The target is the shikimate dehydrogenase substrate binding N-terminal domain-containing protein from a Dehalococcoidia bacterium.

Target sequence: MNSNIGVMGHPIGHTKSPVFQQAGLDALNIEETFEAWDVTPEALADKVATFRSDGFLAACVTLPHKQEVIPMVDELSDAAQQIGAVNWIFNKKANLSGITPMELVLYGFKRKSWV

Starting minibinder sequence: DDDDDKRSLILNFLGVMSAAMELTDNAEDIREVREAFLALMSGDEEKVREILRELAGKNPGLASLIELLIEAHEEARKRSQ

Here is the predicted structure of the unmutated complex.
Amino acid sequence: MNSNIGVMGHPIGHTKSPVFQQAGLDALNIEETFEAWDVTPEALADKVATFRSDGFLAACVTLPHKQEVIPMVDELSDAAQQIGAVNWIFNKKANLSGITPMELVLYGFKRKSWV
Amino acid sequence: DDDDDKRSLILNFLGVMSAAMELTDNAEDIREVREAFLALMSGDEEKVREILRELAGKNPGLASLIELLIEAHEEARKRSQ
């Protein structure tokens, strides 16, 4: 079962990310559930393929997958390329982008027109 | 549309918390960043500045994150007027 947002890694059992993220989503009255997914290296490609689904929004990538997901996304930001690691996979209409946390922060503000 | 606004808000928040968690393991400081984000989104500028002053002395990295967030939010506001 795949939520629209979450964090994946292996092992994943000690991440604090769901606690902090979910508290904020609740405070914002957003009915999404932030999940943690324990994804083995062997299952990684199949899991990433599910991120192209309608409704899927973003996944945080933690160890050991930050480098291995690079060829699995469609675009890699300059910052992620320079670091050599993907922190977040962002889905826009089945197009997967590997990005950094700051790029994710700025996305919402960029929706305002600059023209 | 309303779904795009909600998605953008979610992505914005996920990014802020992700960045904060890379800068500290201190749960109280992470919660302060969350409070600054919520205050900024609700227009409570006094609260945002109060949190910024508190963090500047004890975690400059988190203070810089909040300053960047304030700048990005203000630029978006200006463009919408």
């Amino acid at each position: 079962m795949n939520s629209n947002i979450g964090v994946m890694g292996h092992p994943i059992g000690h991440t604090k990310s769901p606690v902090f993220q979910q508290a904020g989503l609740d405070a914002l009255n957003i009915e999404e559930t932030f999940e943690a997914w324990d994804v083995t290296p062997e299952a990684l490609a199949d899991k990433v393929a599910t991120f192209r689904s309608d409704g899927f929004l973003a996944a945080c990538v933690t160890l050991p997958h930050k480098q291995e997901v690079i060829p699995m996304v469609d675009e890699l930001s300059d910052a992620a390329q320079q670091i050599g690691a993907v922190n977040w996979i962002f889905n826009k209409k089945a197009n997967l982008s590997g990005i950094t946390p700051m790029e994710l922060v700025l996305y919402g503000f960029k929706r305002k027109s600059w023209v | 549309d309303d779904d795009d606004d909600k998605r953008s808000l979610i992505l914005n928040f996920l990014g802020v918390m992700s960045a904060a968690m890379e800068l500290t393991d201190n749960a109280e400081d992470i919660r302060e960043v969350r409070e600054a984000f919520l205050a900024l989104m609700s227009g409570d500028e006094e609260k945002v500045r109060e949190i910024l002053r508190e963090l500047a002395g004890k975690n400059p990295g988190l203070a810089s994150l909040i300053e960047l967030l304030i700048e990005a939010h203000e630029e978006a506001r200006k463009r919408s007027q």

All structures and binding changes here are computational predictions, not measurements.

## Mutant 1: positions 14 and 21

The binder replacements L14->K and M21->T seem to hurt predicted binding badly. In the starting design, helix 1 sets L14 against target I5, Q21, F34 and W88, and M21 against target S17 and F20. The mutant cannot be placed reliably on the target. Burying a charge among largely nonpolar residues is a likely cause, though M21->T may contribute. The starting design remains the parent.

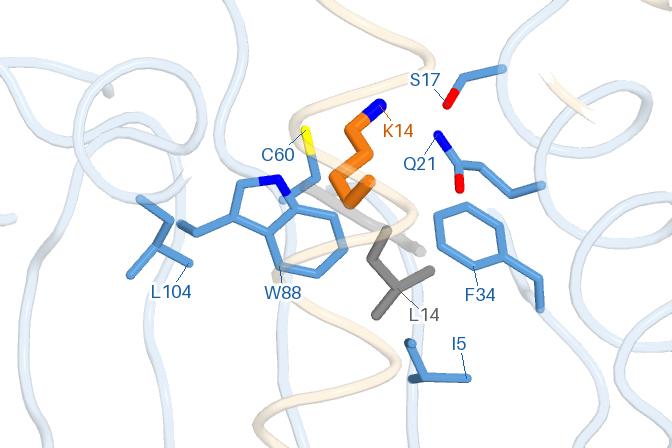
L14->K near target I5, Q21, F34 and W88, with the old side chain gray, the new one orange and target residues blue. In every panel, a dashed line is a polar contact in that particular model; the text counts only contacts that most of the models share.

## Mutant 2: positions 14 and 30

Predicted affinity with L14->G and I30->T: a decline from the parent. No dependable bound structure emerges. Glycine removes the side chain and may loosen helix 1, while threonine may weaken helix 2's hydrophobic contact with target F20. Neither is kept.

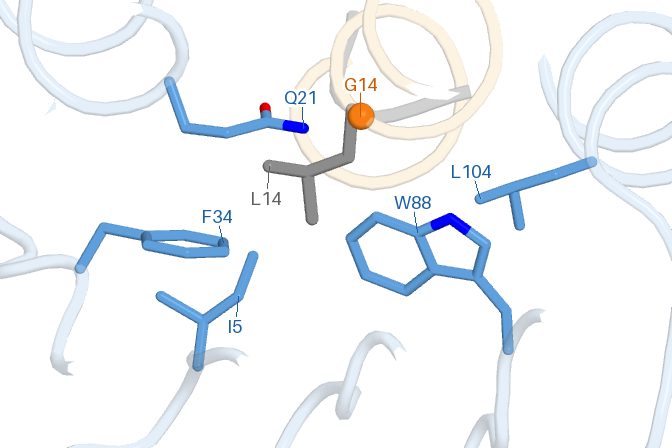
L14->G beside target I5, Q21, F34 and W88.

## Mutant 3: positions 7 and 22

With R7->K and E22->K on the binder, modelled affinity roughly matches the parent's. In helix 1, K7 still touches target L57 but lacks arginine's hydrogen bond to the target N91 backbone. K22 gives up a hydrogen bond to target N87 and sits near the like charge of target K66. These apparent penalties do not explain the level result, and the parent stands.

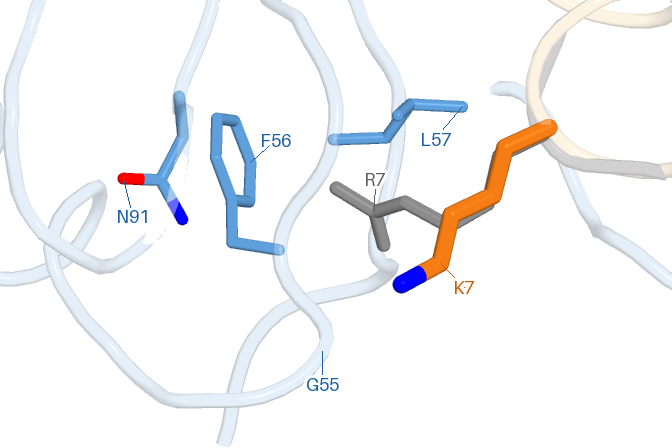
R7->K beside target L57 and N91.

## Mutant 4: positions 13 and 14

The F13->L and L14->A replacements seem to help predicted binding greatly. Position 13 moves from target Q21, G24 and L28 to G24 and L25. A14 keeps the backbone hydrogen bond to target Q21 and the contact with W88, but no longer reaches I5 or F34. Binder I10 gains target L25, while binder L11 leaves target L57.

Smaller nonpolar side chains may let helix 1 settle better, though neither replacement can be credited alone. This mutant becomes the parent.

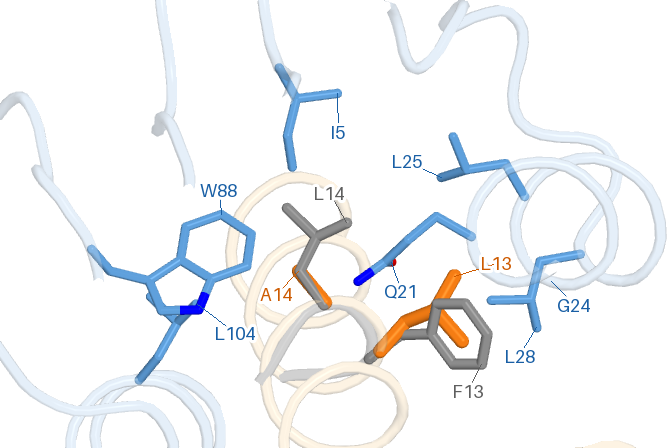
F13->L and L14->A among target Q21, G24, L25, L28 and W88.

## Mutant 5: position 6

Computed affinity with K6->R: an improvement over the parent. Early in helix 1, lysine only grazes target I30. Arginine, with its several hydrogen bond donors, bonds to the target E31 backbone and forms a salt bridge with target E32. Engaging this acidic loop probably explains the gain in this parent, and R6 is carried forward.

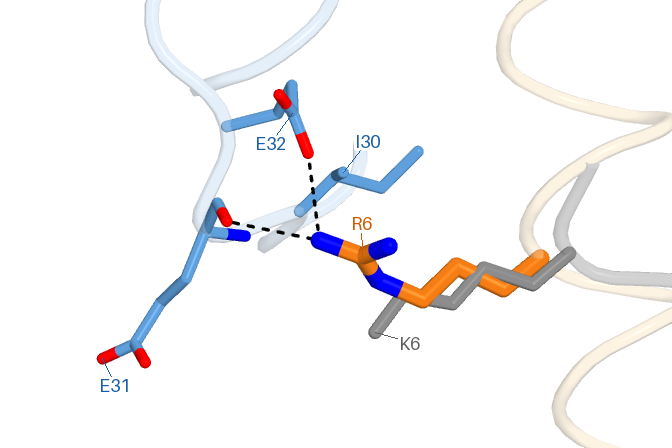
K6->R beside target I30, E31 and E32.

## Mutant 6: positions 11 and 37

With L11->I and F37->L on the binder, predicted affinity falls below the parent's. I11 keeps target F90 and L104 but loses G108, and position 37 in helix 2 trades a faint contact with target L28 for one with F109. Binder D5 loses its salt bridge to target R111, R6 its hydrogen bond to target E31, and M41 its contact with target F109. The scattered losses suggest shifted helices. Both replacements are dropped.

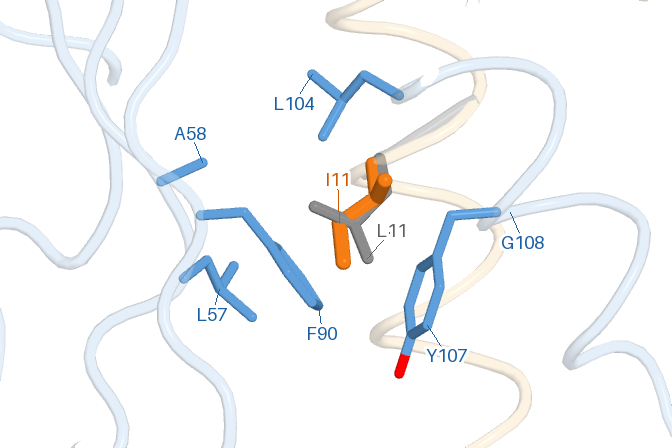
L11->I among target F90, L104 and G108.

## Mutant 7: position 38

The L38->W replacement seems to hurt modelled binding. In helix 2, leucine meets target A27 and L28, whereas tryptophan meets only L28. Binder I10, S18 and R34 lose target L25, P101 and A23 respectively, although M17 gains target F20 and M21 gains target Q21. The bulky ring may push the binder into a poorer fit, and L38 stays.

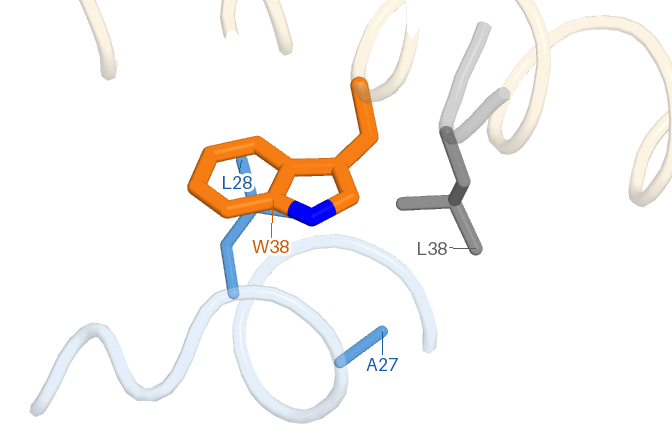
L38->W beside target A27 and L28.

## Mutant 8: positions 7 and 38

Expected affinity with R7->K and L38->I: no real departure from the parent, which is retained. K7 lies against target L57 as arginine does, and I38 keeps target L28 but loses A27. Tryptophan also loses that contact, so its bulk is the likelier problem in mutant 7.

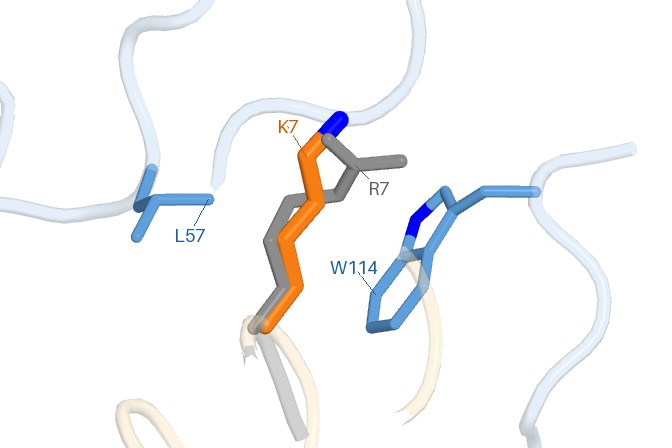
R7->K near target L57 and W114.

## Mutant 9: positions 6 and 14

With R6->N and A14->Q on the binder, computed affinity drops far below the parent's. N6 loses hold of target E31 and E32, and binder D5 loses its salt bridge with target R111. Q14 reaches target I5, Q21, F34 and W88, as the original leucine does. Its extra contacts may come at the price of crowding and a buried polar amide, but that cost cannot be separated from the loss of R6. Neither replacement is kept.

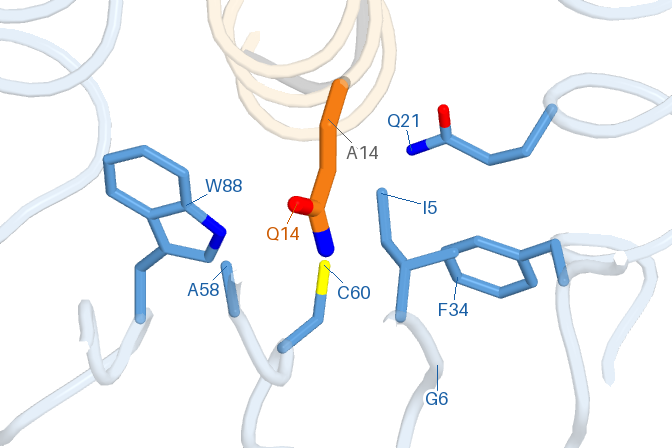
A14->Q among target I5, Q21, F34 and W88.

## Mutant 10: position 34

The R34->L replacement seems to help predicted binding. From helix 2, both side chains rest on target A23 and G24, a patch with no charge to pair with arginine, so leucine plausibly suits it better. Binder R6 gains target I30 and M17 gains target F20, while binder L9 leaves target L28 and I30. L34 joins the parent.

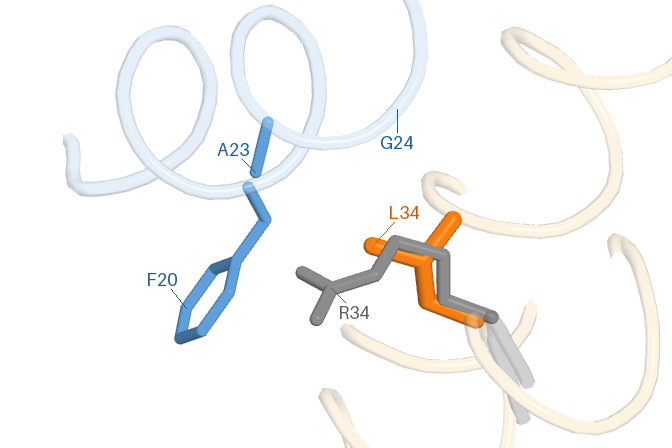
R34->L beside target F20, A23 and G24.

## Mutant 11: position 4

Modelled affinity with D4->E: essentially unchanged from the parent. Either acid at the start of helix 1 only brushes target R111, which may be why length matters little. Binder R6 slips off target I30 at no evident cost. D4 stays.

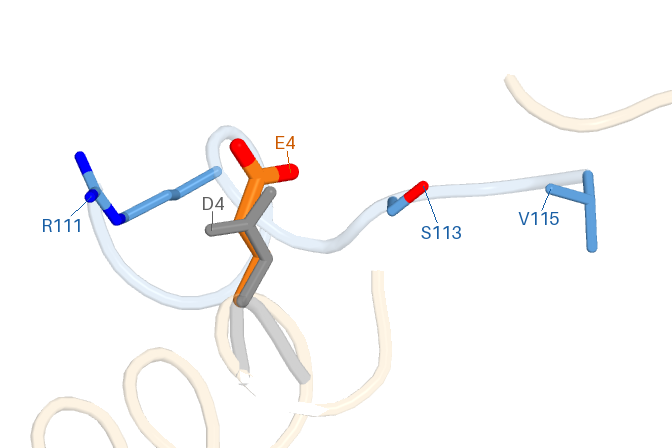
D4->E near target R111 and V115.

## Mutant 12: positions 6 and 8

With R6->K and S8->N on the binder, predicted affinity is about level with the parent's. K6 touches target I30 but lacks the bonds to E31 and E32, and N8 touches target G108 without serine's hydrogen bond to its backbone. Binder I10 loses target I5, while L9 regains target L28 and I30. Given mutant 5, that regained packing or N8 may be compensating, but the contacts do not settle it. The parent is unchanged.

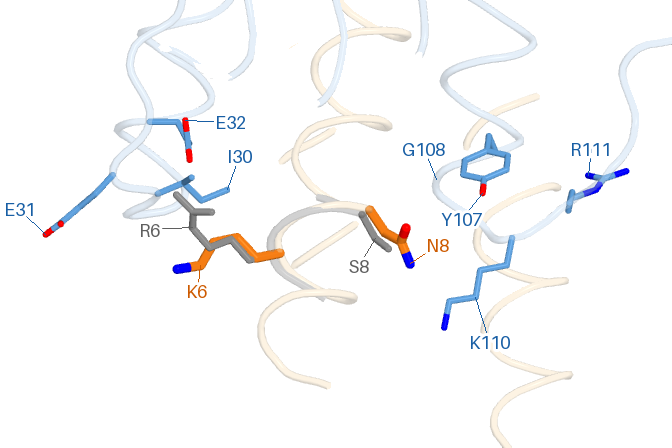
R6->K and S8->N near target I30, E31, E32 and G108.

## Mutant 13: positions 27 and 79

The A27->D and R79->E replacements seem to help computed binding. In helix 2, D27 keeps the contact with target F20 and adds a salt bridge to target K16, which also gains a hydrogen bond to the backbone of binder D25. In helix 4, R79 skims target F109 and K110, while E79 has no lasting contact. The new bonds are the likelier cause, though neither replacement is tested alone. Both are carried forward.

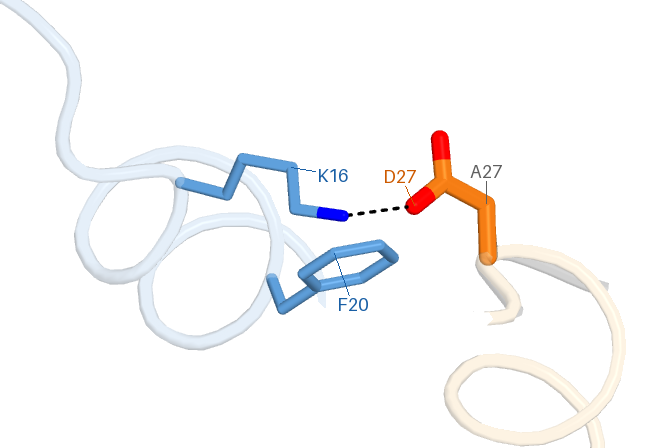
A27->D beside target K16 and F20.

## Mutant 14: position 80

Expected affinity with S80->N: no appreciable departure from the parent. Neither side chain engages the target steadily from the end of helix 4, which probably explains the indifference. S80 stays.

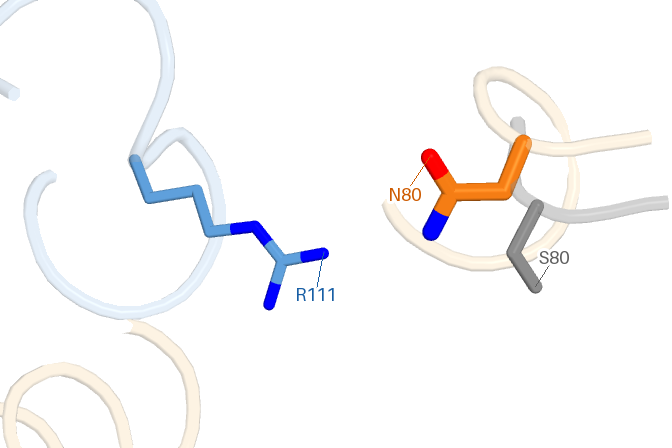
S80->N shown with target R111.

## Mutant 15: position 69

With L69->V on the binder, modelled affinity about matches the parent's. Both side chains meet target F109 from helix 4, so a smaller hydrophobic residue appears sufficient. The parent keeps L69.

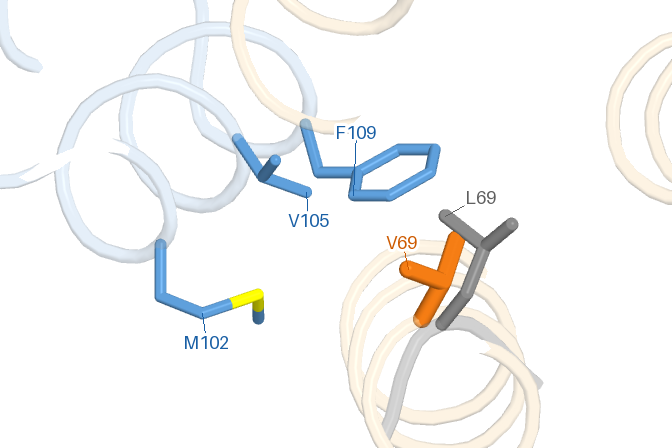
L69->V near target M102, V105 and F109.

## Mutant 16: positions 10 and 31

The I10->T and R31->N replacements seem to do little or nothing to predicted binding. T10 keeps target I5, L25 and L57 but loses I30 and E32, and N31 in helix 2 touches target F20 as arginine does. Threonine, branched like isoleucine, may preserve enough of the packing. Neither replacement is adopted.

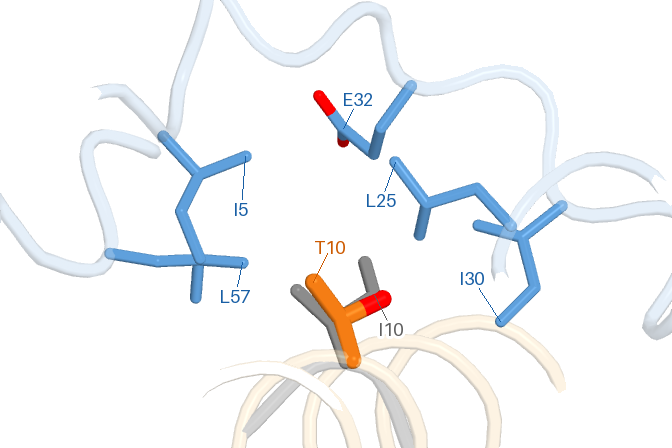
I10->T among target I5, L25, I30, E32 and L57.

## What the predictions favor

The best design is mutant 13, predicted to bind far better than the start. It carries K6->R, F13->L, L14->A, A27->D, R34->L and R79->E.

Final sequence: DDDDDRRSLILNLAGVMSAAMELTDNDEDIREVLEAFLALMSGDEEKVREILRELAGKNPGLASLIELLIEAHEEARKESQ

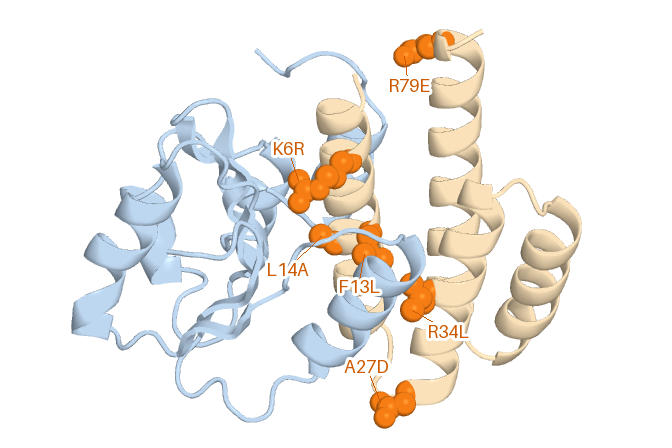
The final complex, with the target pale blue, the binder pale orange and side chains that differ from the start as orange spheres.

The predictions favor a mostly nonpolar interface with modest side chains at its center. On binder helix 1, I10 covers target I5, L25 and L57, and L11 meets target F90 and L104. The largest gain comes from pairing L13, against target G24 and L25, with A14, against target W88. Binder S18 hydrogen bonds to that tryptophan, though it is never varied. Helix 2 does best with leucine at 34, over target A23 and G24, and leucine or isoleucine at 38, against target L28. Binder M41 and helix 4 surround target F109, with leucine or valine serving at 69.

At the edges, the predictions favor complementary charges: binder D5 with target R111, R6 with target E32, and D27 with target K16. Binder positions 4, 7 and 80 tolerate conservative replacements.

The choices to avoid are tryptophan at 38 and, on the evidence of paired replacements only, lysine, glutamine or glycine at 14 and the combination of L11->I with F37->L.